Single substitutions in a minibinder against 1-phosphatidylinositol phosphodiesterase

The target was a 1-phosphatidylinositol phosphodiesterase from Burkholderiaceae, or possibly one domain of it. The site consisted mostly of loops, in which hydrophobic side chains lay among aspartates and arginines, with a few residues contributed by strands.

Target sequence: MRPALSQPTVSPIDWMSAIDGSRLLSALTLPGSHDTCAYTVDDRLARTQHATLDDQLHHGVRVLDIRCRHQRDRFAIHHGGISLGLSFDDVIRTCAQFLARHPSESIVMSVKDEWPARDCVRAFAATFEWYVERHAAVRWHFASDLPLLEAVRGSIVLLRRFASDKPLGIDLTAWPDNETFDIDDMPAPFTIQDEFRVPVPASIAYKWRAIDSLLDLAPGLCDERWVINFCSGTGMAAPPVVVACGDTQHRGIHDQLAERLATRPQACGTMLLDFCDWRDWRLVDALIDCNGSR

Starting sequence of the 78-residue binder: MEKEDVEKLIKELKKIGNGKEYDEALEEFKKELEELYEKRPEPNNSEIVKIFDKFFKKAKDVIKDPEQLEDFFYKIFK

Folding the sequences together gives this model.
């Protein structure tokens, strides 16, 4: 029996190289980041990550939460109303460079239409496709069903959180606010925990219960549906770093998740983290290891 | 965030709360943002967020209906 705190059995840079390609991508335990690009801002209310996108990819993060404001027929990367000073070109370029060097890997990219558009003459989806054409060397996977890992190695799989009048990736537009919910009757069924409201640090315990409850269900669900479990939360009195990492009086999410994974390794589905570099990437390493312990 | 976005948000905040202390917090918020945009056309995101954070800290203690202020907070920071 391997020690629970050992290093991953494969390099986090290309850990998907060791995975049987006949498995569904969604059946893997996938480390992800919430508001992936919110490392560019200093304020505790707006910041959700310390590591750059490139660092996240090189340490094993494979599910990205990319939020775009449509401005002047371009995409600016946003966290809510806050511009992060990056363009969608920056995001695609970083992903393309990573996949070119590590073609065993697949990136899942959730793209969300976020914050009211400004000065646009085309739909969000038209601008998205303009970016795809602009970066023609990048392979995208736009099918609507759950892909096998082998079919998507070297490519970006689109989870679409924006309107489209034609098929384009996996449609996640039916997304209620601050809920745990199912999306059924589609080629790609989902169960998603997105209860992000944590008004005060004492409410971290309720957020943990939501995460923990979906972890209990995930091993029974992941072979048939995509499980997405957001570990991120915020509130006016509970900045993202307090929710994730705790404070002197309140245990954060990350300590509880680390304990759970050390005690009961399991198929988790997709786990979206704030501050995914916490304690030298301990959680990302533990999630990658869950793919080996099955 | 552009100046026009901020102007719309200030109008929303005027509808959410009332009272002397709330109106004072909102007026300070407006003045700080006006001063920031006068200093530069595209303010630093950290400067904008600090002004929002300062406003939320003051407003939550004096607003009569905190749920509307919370919904507004999540519009900006979710």

All structures and outcomes reported here were predicted by computation and have not been verified by experiment.

In the starting design, binder helix 4 supplied much of the interface. Its F73, Y74, I76 and F77 covered a surface that included target L45, I82, W115, F196 and M236. Binder helix 3 lay along target D43, L45 and I82, while acidic residues near the binder's N-terminus paired with target R69, R72 and R118. Each variant carried one substitution and was compared with the current lead, initially the starting design.

Once N45G was introduced, the binder was predicted to bind more tightly, and this variant became the current lead. In helix 3, binder N45 had rested against target I82 and hydrogen-bonded to the backbone of target S83. Glycine only grazed target V41, I82 and S83, and a backbone hydrogen bond from binder K78 to target H79 also disappeared. These losses did not explain the gain, although removing the side chain may have let the helix settle more comfortably against the target.

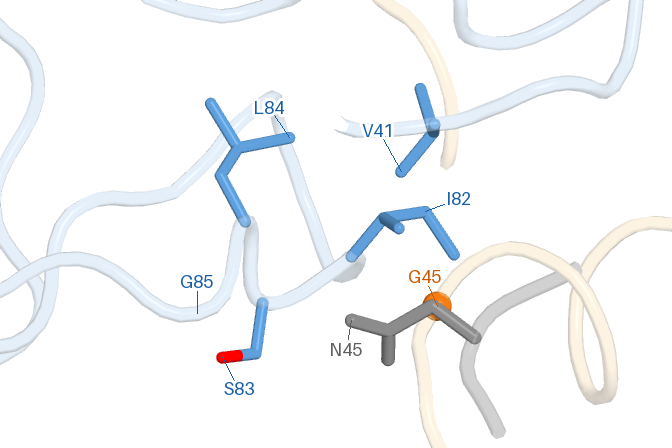
Binder N45G beside target V41, I82, S83, L84 and G85, with the old side chain in gray, the new residue in orange and target residues in blue. These views use one predicted model apiece and draw its polar contacts as dashes; only those that persist from model to model count as bonds in the text.

For F56M, the prediction was greatly impaired binding, and the substitution was discarded. Both phenylalanine and methionine at this helix 3 position lay against target M236, so the contact itself survived. A flexible, unbranched chain may have supported this hydrophobic junction less well than the rigid ring.

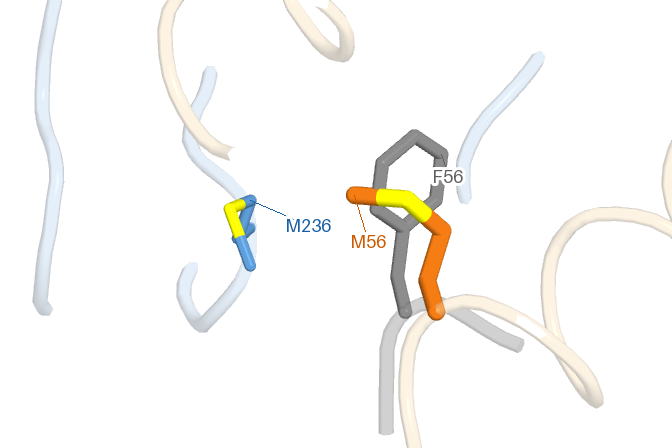
Binder F56M with target M236.

The F56L variant was judged inconsequential for predicted binding, and F56 was retained. Leucine made only marginal contact with target L45 and M236, so neither an aromatic ring nor close packing on M236 appeared essential. Together with the methionine result, this suggested that side-chain shape or limited flexibility mattered more.

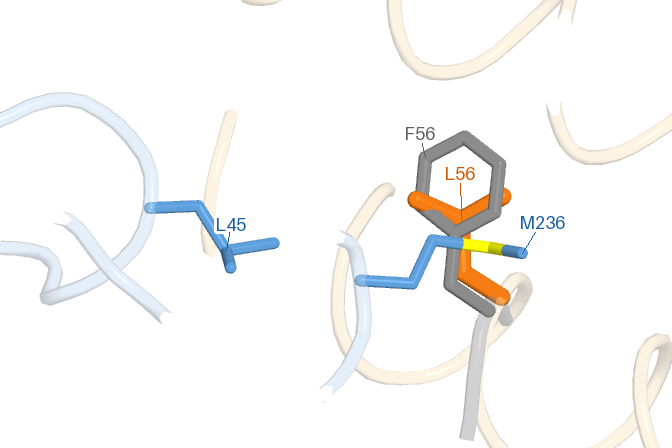
Binder F56L with target L45 and M236.

With V49K in place, the binder was expected to bind far more loosely, and valine was kept. Lysine touched the same target residues from helix 3, namely D43, A46 and I82, but formed no salt bridge with the aspartate. The likely cost was a long, charged chain confined to a partly nonpolar spot. Binder S46 also lost its hydrogen bond to the backbone of target D42, and the binder's N-terminal contacts rearranged.

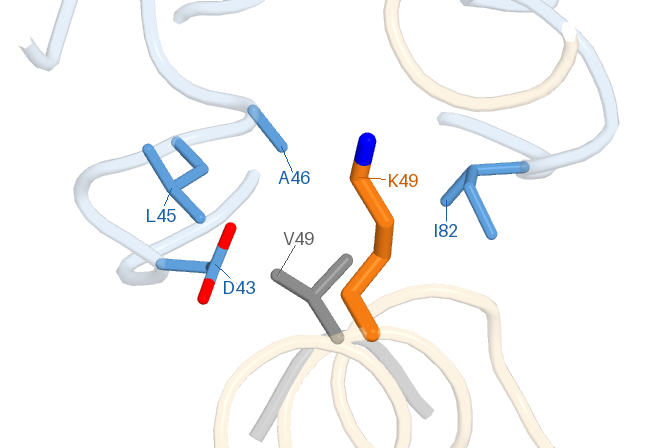
Binder V49K with target D43, L45, A46 and I82.

Modelling of E2Y indicated essentially unaltered binding, and the current lead stood. In the binder's N-terminal loop, E2 had formed salt bridges with target R72 and R118, whereas tyrosine lay against target R69 and R118. Hydrogen bonds appeared from binder S46 to target D42 and from the binder K78 backbone to target H79. Either the salt bridges contributed little or the new contacts offset their loss.

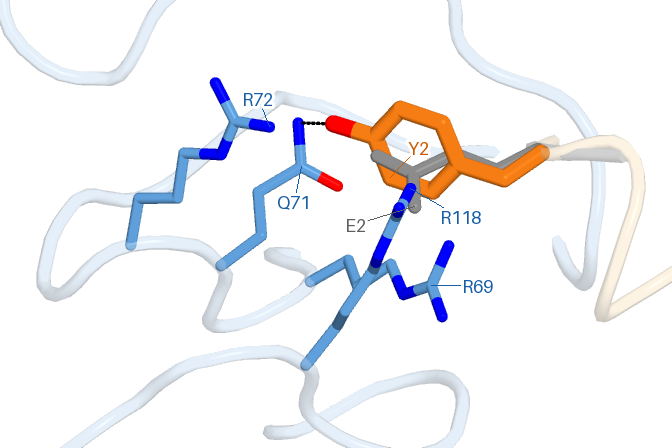
Binder E2Y with target R69, Q71, R72 and R118.

The computed verdict on K75I was neutral, and it was not carried forward. Both side chains leaned on target W115 from helix 4, suggesting that lysine's hydrocarbon portion served this contact and its charge was dispensable. Binder M1 replaced binder L9 against the same tryptophan, and binder E2 switched from target R72 to R69.

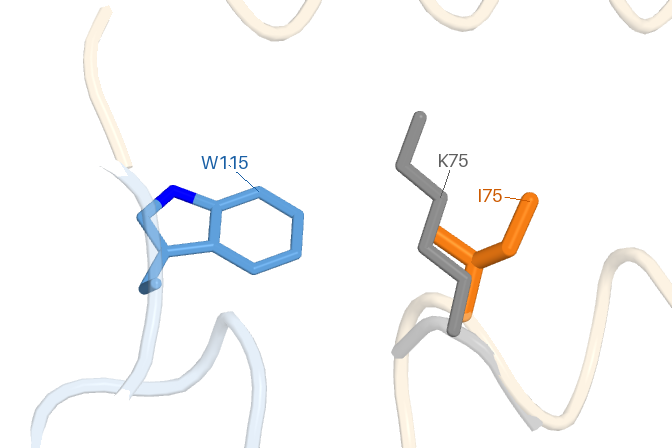
Binder K75I with target W115.

Once D71N was made, the binder was predicted to bind much as before, so aspartate stayed. The salt bridge from this helix 4 position to target R197 became a hydrogen bond. A neutral polar partner of similar size apparently suited the arginine about equally well.

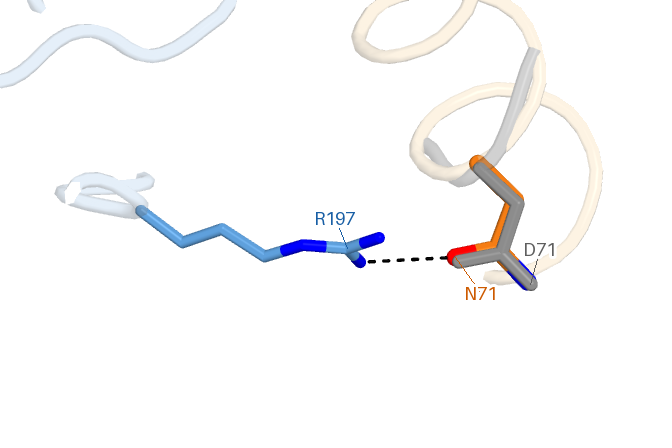
Binder D71N with target R197.

The prediction for S46Y was impaired binding, and the variant was set aside. Binder S46, in helix 3, had hydrogen-bonded to the backbone of target D42. Tyrosine gave up that bond and merely brushed target V41, probably because its ring held the hydroxyl too far out to replace serine's. Binder K57 gained contact with target R44 and the binder's N-terminal contacts shifted, so the lost bond may not have been the only cause.

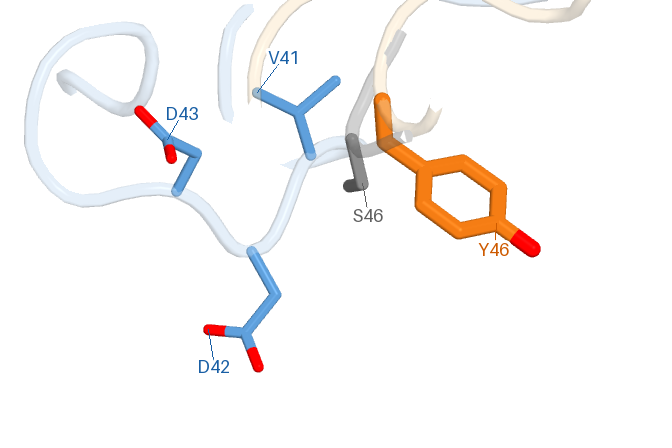
Binder S46Y with target V41, D42 and D43.

The D53H variant was assessed as beneficial to predicted binding and became the current lead, with N45G retained. In helix 3, binder D53 had lain against target D43 and L45, placing two negative charges close together. Histidine preserved both contacts and added a hydrogen bond to target D43. The gain plausibly came from exchanging a repulsion for a favorable polar interaction, although the two effects could not be separated.

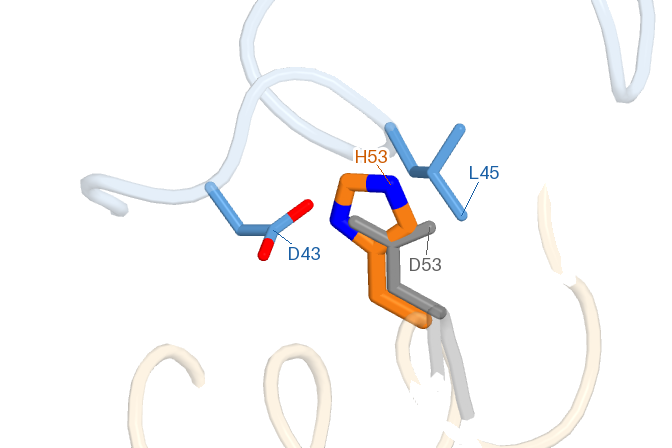
Binder D53H with target D43 and L45.

With K8E added, the binder was expected to bind about as tightly as the current lead, which was left unchanged. Binder K8, in helix 1, had no persistent contact with the target, while glutamate formed a salt bridge with target R118. Ion pairs exposed to water often yield little net energy, which may explain why the new one brought no clear benefit.

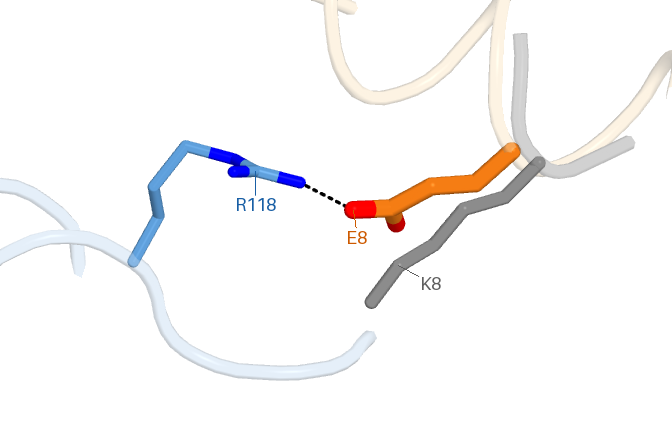
Binder K8E with target R118.

For Y74W, modelled binding was largely unaltered, and tyrosine was retained. In helix 4, binder Y74 had contacted target F196, R197, T234 and G235 and hydrogen-bonded to the backbones of target V198 and T234. Tryptophan kept much of this packing and the T234 bond, lost the V198 bond and reached target P199. Its broader ring may have compensated for the missing bond.

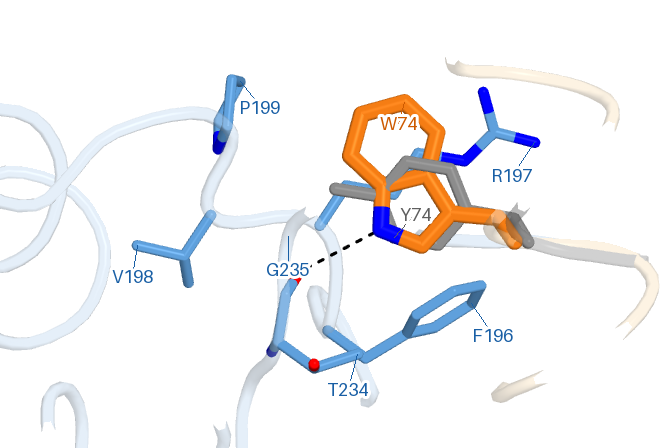
Binder Y74W with target F196, R197, V198, P199, T234 and G235.

The V6A substitution was rated inconsequential for predicted binding and was not kept. Neither residue at this helix 1 position made lasting contact with the target. Nearby, binder E4 replaced binder D5 as a salt-bridge partner of target R118, suggesting that these acidic residues could stand in for one another.

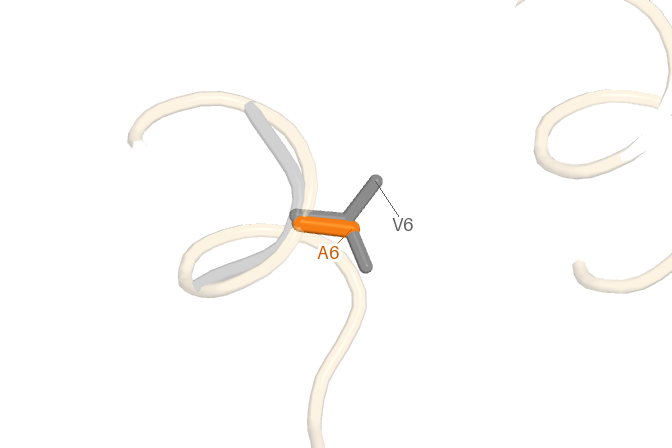
Binder V6A, with no target residue near enough to be drawn.

After Y74M was introduced, the binder was predicted to bind about as before, and tyrosine again stayed. Methionine remained against target F196, R197 and T234 but made neither backbone hydrogen bond. Meanwhile, binder E70 traded its packing on target M236 for a hydrogen bond to that residue's backbone and a contact with target P199. Across the three residues examined at binder position 74, packing on target F196 and R197 was the shared feature.

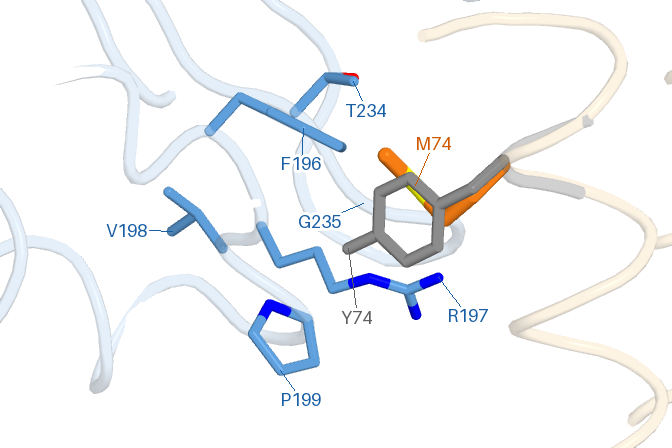
Binder Y74M with target F196, R197, V198, P199, T234 and G235.

The computed result for E70Q was little change in binding, and the substitution was not adopted. Glutamate and glutamine both rested on target M236 from helix 4, consistent with a contact that did not depend on charge. Binder E4 again took over from binder D5 at target R118.

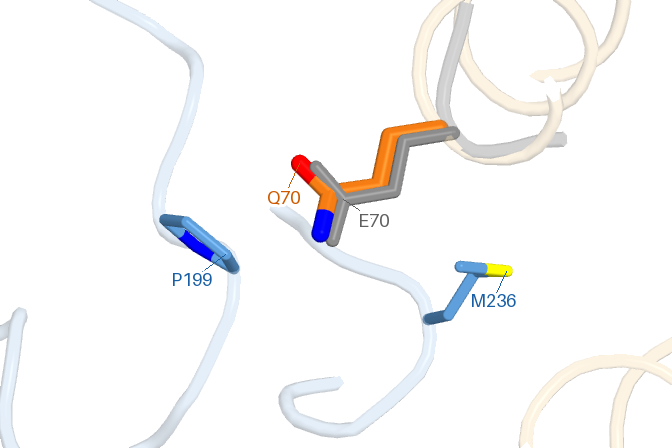
Binder E70Q with target P199 and M236.

The best design overall combined N45G and D53H. It was predicted to bind far better than the starting design, and its interface was modelled with confidence.

Final sequence: MEKEDVEKLIKELKKIGNGKEYDEALEEFKKELEELYEKRPEPNGSEIVKIFHKFFKKAKDVIKDPEQLEDFFYKIFK

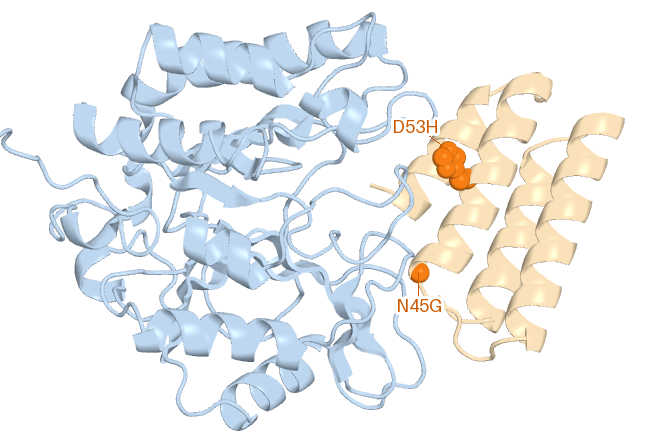
The whole final complex, with the target in pale blue, the binder in pale orange and the N45G and D53H substitutions as orange spheres.

Taken together, the predictions favored a binder that laid hydrophobic side chains across the target's loops. Binder F73, I76 and F77 covered target L45, I82, W115 and M236, although their importance was inferred from contacts alone. Binder position 74 accepted tyrosine, tryptophan or methionine against target F196 and R197. Individual charge changes at binder positions 2, 8, 70, 71 and 75 made little difference.

Every predicted gain or loss arose in binder helix 3. The preferred residues were glycine at 45, a small hydrogen-bonding serine at 46, a compact nonpolar valine at 49, histidine at 53 to partner target D43, and phenylalanine or leucine at 56. The predictions argued against a bulky tyrosine at binder position 46, lysine at 49, methionine at 56, and an aspartate at 53 facing the target's own negative charge.